# A nanobody against a Woesearchaeota Nudix domain protein

A tryptophan stands out among the charged side chains of a helix in the target, a Nudix hydrolase domain-containing protein from Candidatus Woesearchaeota. That helix and the loop before it form the site the nanobody faces.

Target sequence: MRRSVAVIIHDKGKVLFVRRSKFRKSLPGVWSLPAETIVEKEPISDAAERCAWHELGLKIKMGDLVDELQKDNGERLFFVTASIVEGEPRINTDEIEKICWAAPRDFLNDFKDKDNDLGDGLLHLKERLINIIPKN

Starting nanobody: EVQLVESGGGLVQAGGSLRLSCVASGITISDHFNAWYRQPPGNERDWVATIFDDKTRYADSVKGRFTVSRDNAKNTLYLQMNSLEPEDTATYYCWDFRHKIWGQGTLVTVSS

Predicted starting complex, target first:
């Protein structure tokens, strides 16, 4: 069925979070991971790399597939790790209004009891995000 | 009007070669992800190759035989197909990820 990838872009123990534009038709103004639709049978790594480039102007290399979520709307969301190969992240689309580097523990603490401000992917991962990335 | 138009398909014997072209009009395809897909008769559409900047990636079944390239001056995506096998028989489509459009397809038939 329809498939998507959410990309856990990490660097030095921090993860890159994005806030969706308040003018989006779905999940306006919520914080999420960068995400992209997988076109038919393309490799998940292509979709992840395209996501980072289109949304953030960033070249990445995909690491591991670490989780998946079957959403109520029939969509399957894959979670992959990724490291930066080239560039500095910047807002590169009008679909995103903010970006934030944060250690997952700090980010989750800042949004404690604010589940309405988080997208489905982040709600699904929660504390597990702390253990997914290298602590180096 | 925004269009992708494939050409270069046809009948070829196994071991032969073909070069497919995909001409874009109404959009510029440089600096974008572009891909070739193929649909074998009676089957789902499969990914073949992707190009982004100078980087290329290929499905295992075509690696070493197919080469994707792009000519920015002609706004054209190419697929060079060598050492063709009957299993390569399909309608080949180009796809532009930014504008989310397919071409109409070009049929390649490889006879044994």

All structures and changes in binding described here are computed, not measured in the lab. Each variant is built on the template, the best design so far. Nanobody numbering is sequential.

## CDR1 and CDR2 along the helix

Q: What do T28S, I29L and F33W do in CDR1?

A: Together they are predicted to improve binding, and the variant becomes the template. Positions 28 and 29 have no steady target contact before or after. W33 lies against target E49 and R50, as F33 does, but loses target W53. The larger ring may cover the long charged side chains better, though its effect is not isolated.

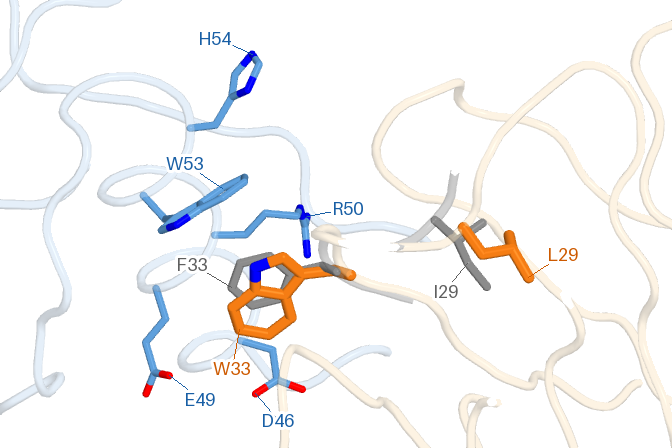
F33W and I29L near target E49, R50 and W53, with old side chains gray, new ones orange and target residues blue. Dashes in these pictures mark polar contacts in a single prediction; the discussion ignores those that don't recur across predictions.

Q: What follows from W33F, K55S and F97Y?

A: Predicted binding is essentially unchanged, so the template stays. F33 regains target W53, while S55 in CDR2 gives up a salt bridge to target E49. In CDR3, Y97 adds a hydrogen bond to target E42. Gains and losses may cancel.

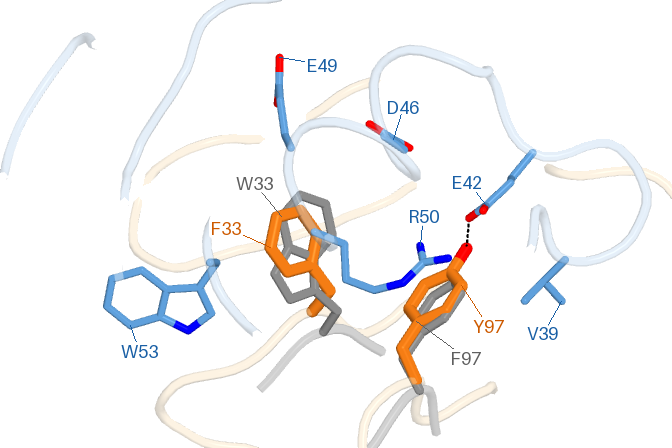
W33F and F97Y with target V39, E42, E49, R50 and W53.

Q: How do F52H, R57S and F97Y fare?

A: They finish level in silico and are not kept. In CDR2, H52 only grazes target W53, on which F52 rests. S57 hydrogen-bonds to target D46 but lacks arginine's salt bridges, and Y97 again bonds to target E42.

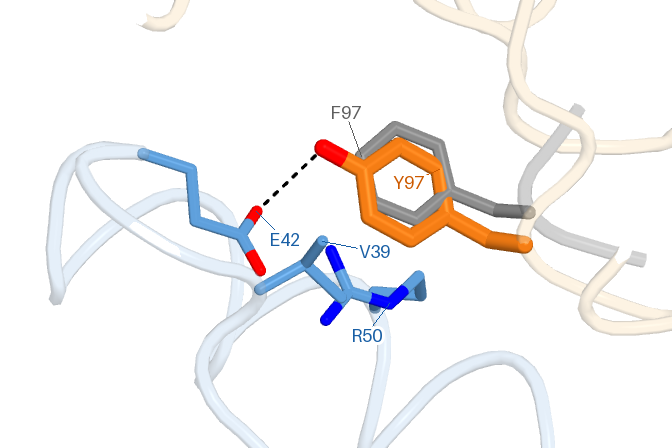
F97Y beside target V39, E42 and R50.

Q: What about R57H alone?

A: The modelled interface improves, and H57 joins the template. Arginine forms salt bridges with target D46 and E49 and a hydrogen bond with target S45. Histidine gives these up, stays against target D46, hydrogen-bonds to it and also meets target P43. A compact fit at the start of the helix seems to matter more than charge pairing.

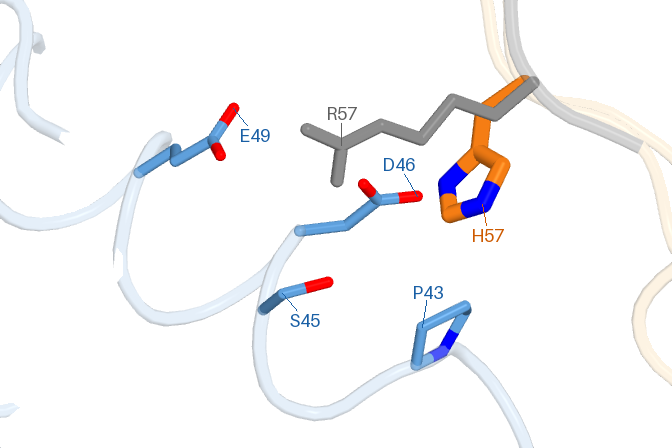
R57H among target P43, S45, D46 and E49.

## The CDRs across loop and helix

Q: What is the effect of T50N, W95F and F97Q?

A: They are predicted to destabilize the complex severely, leaving no reliable pose. In the template, T50 of CDR2 brushes target D46, while CDR3's W95 and F97 both cover target V39. Shrinking one ring and making the other position polar plausibly strips that hydrophobic cover.

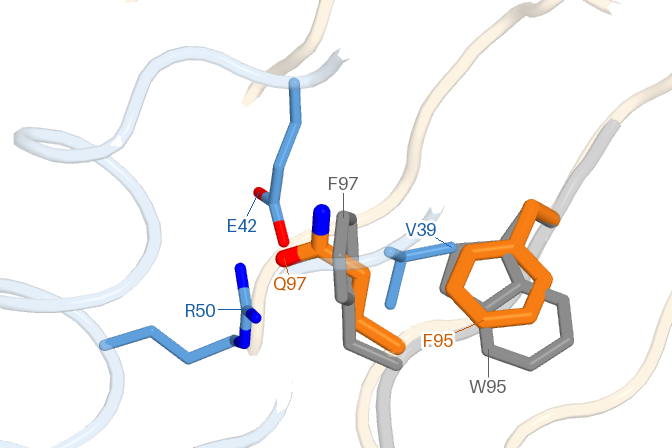
F97Q and W95F, overlaid on the template's pose, with target V39, E42 and R50.

Q: And W33N, T50R and H57G?

A: This variant comes out far behind in the prediction and cannot be placed with confidence. It removes both rings that lie on target D46 and puts a long arginine nearby. Lost packing or crowding could be responsible.

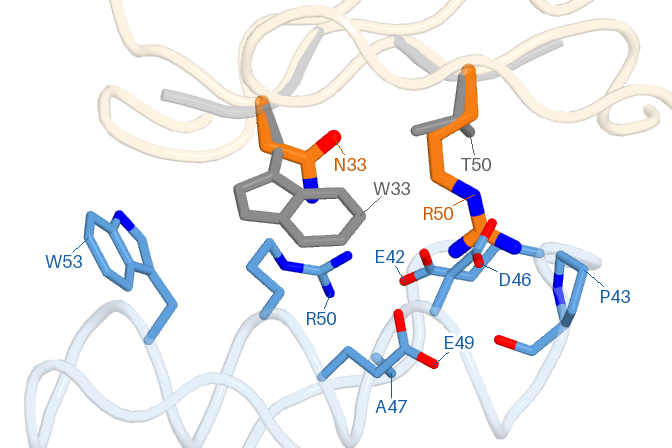
W33N and T50R, overlaid on the template's pose, near target D46, E49 and R50.

Q: What happens with S28T, W33F and F97Y?

A: The modelled interface deteriorates sharply, and the pose becomes uncertain. Position 28 has no steady contact in the template, whereas W33 now spans target D46, E49 and R50. W33F and F97Y are tolerated earlier alongside K55S and R57, so context may matter, but the contacts do not explain so large a drop.

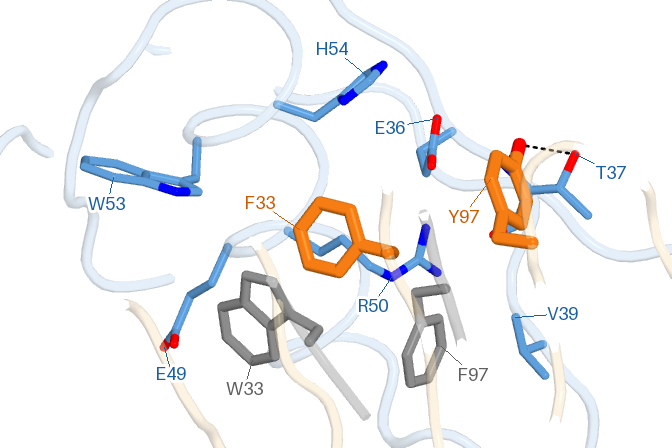
F97Y and W33F with target V39, E49, R50 and W53.

Q: What does F52L do by itself?

A: It is predicted to impair binding greatly, and no dependable pose emerges. F52 rests on target W53. Leucine is also hydrophobic, so the reach and flat face of the ring are probably what count.

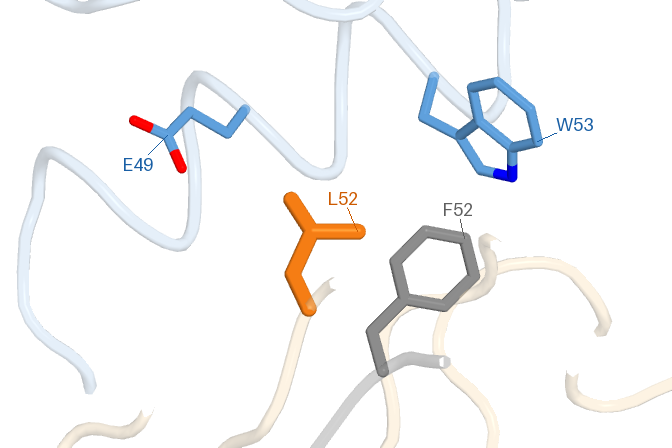
F52L beside target E49 and W53.

## The two ends of the helix

Q: How do H32S, N34L and R98F compare with the template?

A: They outperform it in silico and are all carried forward. In CDR1, S32 drops faint contacts with target R50 and H54, and position 34 has no steady contact either way. In CDR3, F98 settles onto those same two target residues, where R98 has no lasting partner. W33 also trades target D46 for target W53. Replacing a positive charge near target R50 with a ring is a plausible benefit, though the three substitutions are not separated.

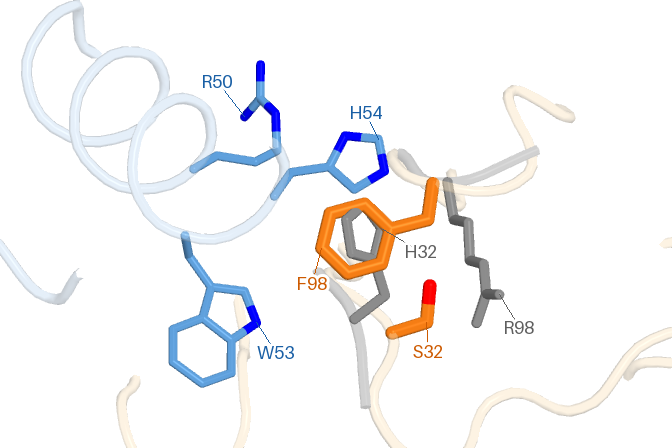
R98F and H32S near target R50, W53 and H54.

Q: Where does F52P leave the design?

A: It comes out behind in the prediction. Proline loses target W53, K55 loses its salt bridge to target E49, and H57 leaves target P43. A new salt bridge from binder D54 to target K59 does not appear to compensate. The spread of changes suggests that proline reshapes CDR2.

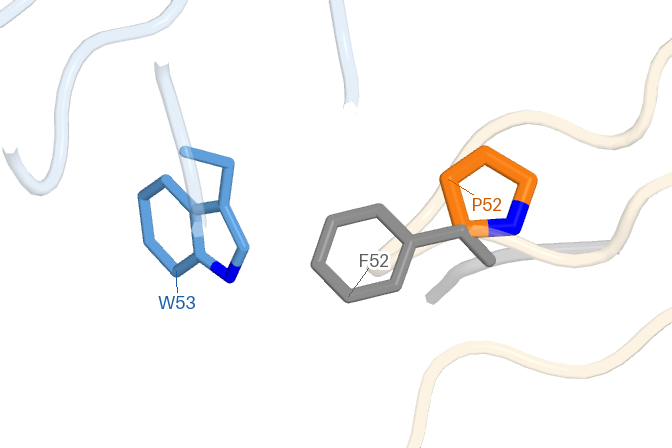
F52P with target W53.

Q: What does H57K change?

A: The variant underperforms in silico. Lysine forms salt bridges with target D46 and E49, but loses target P43 and histidine's hydrogen bond. As with arginine, opposite charges seem to be worth less here than histidine's fit.

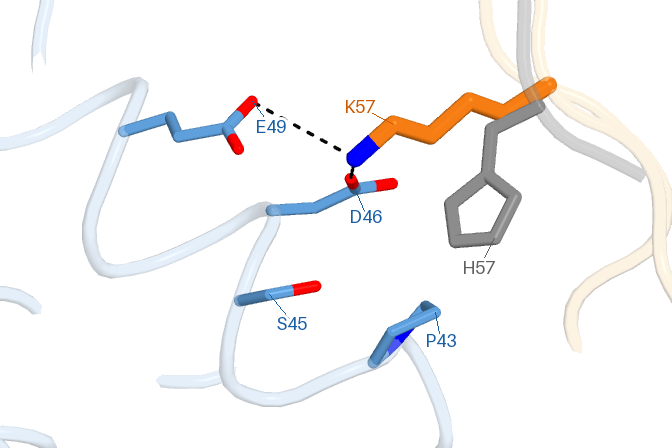
H57K among target P43, S45, D46 and E49.

## The aromatic side chains of the CDRs

Q: What comes of combining F52L, F97Y and F98Y?

A: The combination is predicted to destabilize the complex greatly, and its contacts cannot be read reliably. F52L alone is very damaging on the previous template, so losing the ring at target W53 may suffice. The two tyrosines cannot be judged separately here.

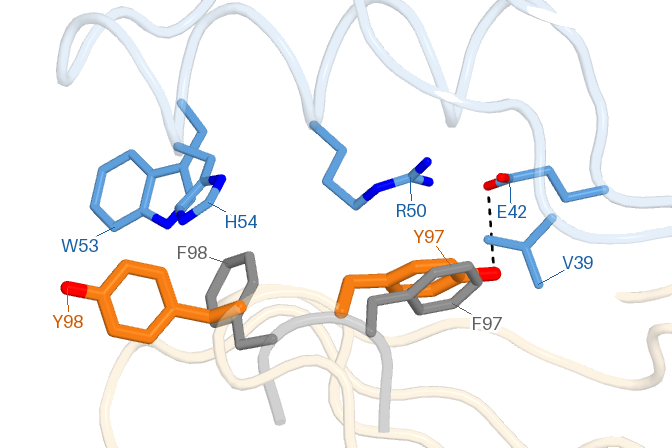
F97Y and F98Y with target V39, E42, R50 and H54.

Q: How does the complex respond to H57V, W95F and F97G?

A: The modelled interface deteriorates badly, with no settled pose. Valine's side chain cannot hydrogen-bond to target D46, and the CDR3 substitutions remove much of the surface covering target V39. Either loss could contribute.

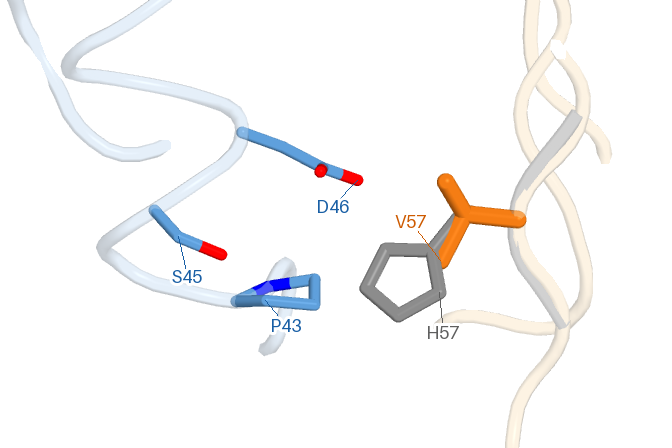
H57V, overlaid on the template's pose, with target P43, S45 and D46.

Q: What about W33F, T50N and F52R?

A: They are predicted to impair binding severely, and the nanobody's placement is unclear. Both rings lying on target W53 change at once. The result fits a preference for W33 and F52, although T50N may share the blame.

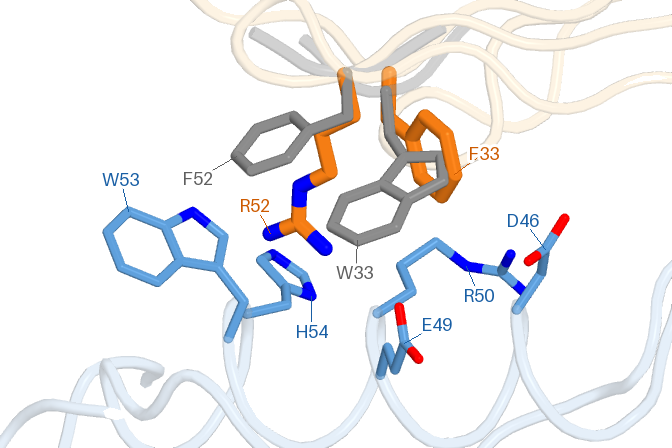
W33F and F52R near target E49, R50 and W53.

Q: What does F97Y do on its own?

A: The prediction hardly moves, and the template keeps F97. Tyrosine preserves the contacts with target V39, E42 and R50 and adds a hydrogen bond to that glutamate. T50 also bonds to target D46, and F98 reaches target W53. The new hydrogen bonds may only repay the cost of taking polar groups out of water.

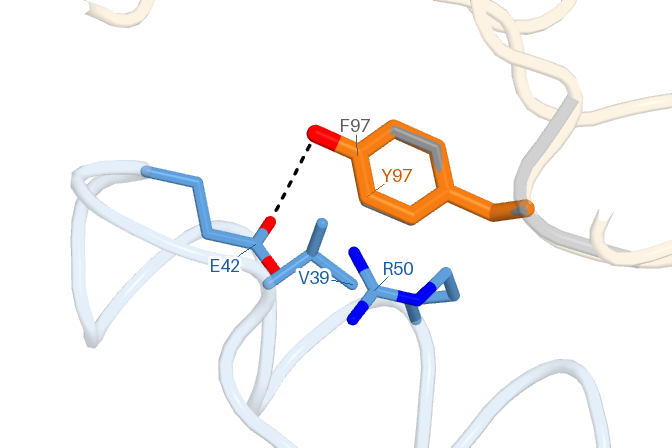
F97Y with target V39, E42 and R50.

Q: How do H57Y, F97L and F98R perform?

A: They fall far behind in the prediction, without a trustworthy pose. Tyrosine may be too bulky beside target P43, leucine offers target V39 less surface, and arginine returns a positive charge near target R50. Their shares are unknown.

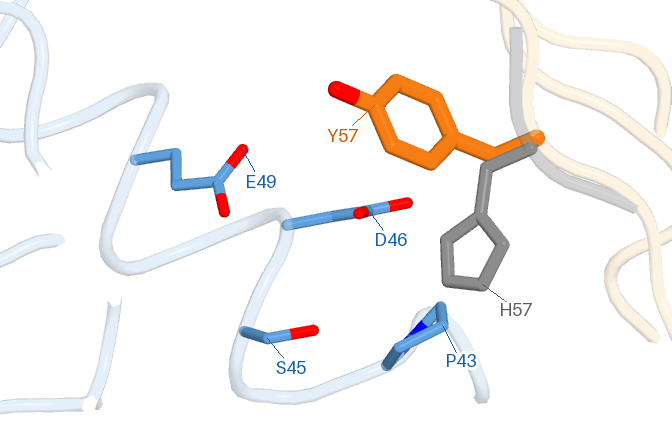
H57Y, overlaid on the template's pose, with target P43, S45, D46 and E49.

## The whole interface

The best design carries T28S, I29L, H32S, F33W, N34L, R57H and R98F. It far outperforms the starting nanobody in silico, and its interface is modelled with confidence.

Final sequence: EVQLVESGGGLVQAGGSLRLSCVASGISLSDSWLAWYRQPPGNERDWVATIFDDKTHYADSVKGRFTVSRDNAKNTLYLQMNSLEPEDTATYYCWDFFHKIWGQGTLVTVSS

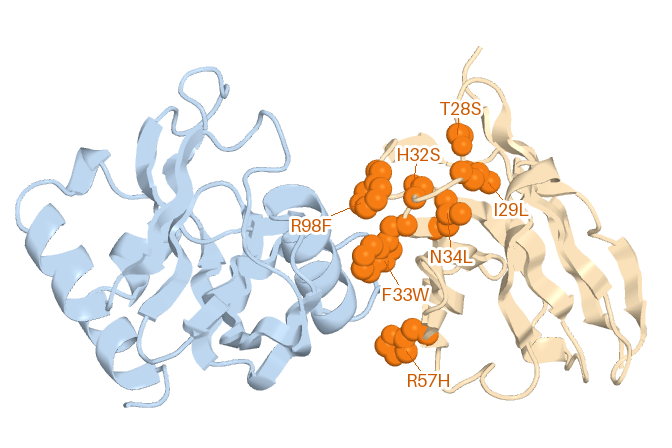
The final complex, with the target pale blue, the nanobody pale orange and side chains that differ from the start as orange spheres.

Although this site is rich in charges, the predictions favor covering it with rings. Along the helix, they favor W33 on target E49, R50 and W53, F52 on target W53, H57 on target P43 and D46, and F98 on target R50 and H54. Single substitutions support F52 and H57, while the case for W33 and F98 rests on combined changes. Over target V39, the favored designs keep W95 and an aromatic residue at 97, where phenylalanine and tyrosine do about equally well.

The framework, never varied here, also holds the target's loop. Y37 hydrogen-bonds to the backbone of target V39, and W47 and W102 add packing. Binder E44 and D46 pair with target K41, and binder R45 with target E40.

The predictions argue against leucine or proline at 52, against long positive side chains at 57 despite their salt bridges, and against removing several interface rings at once.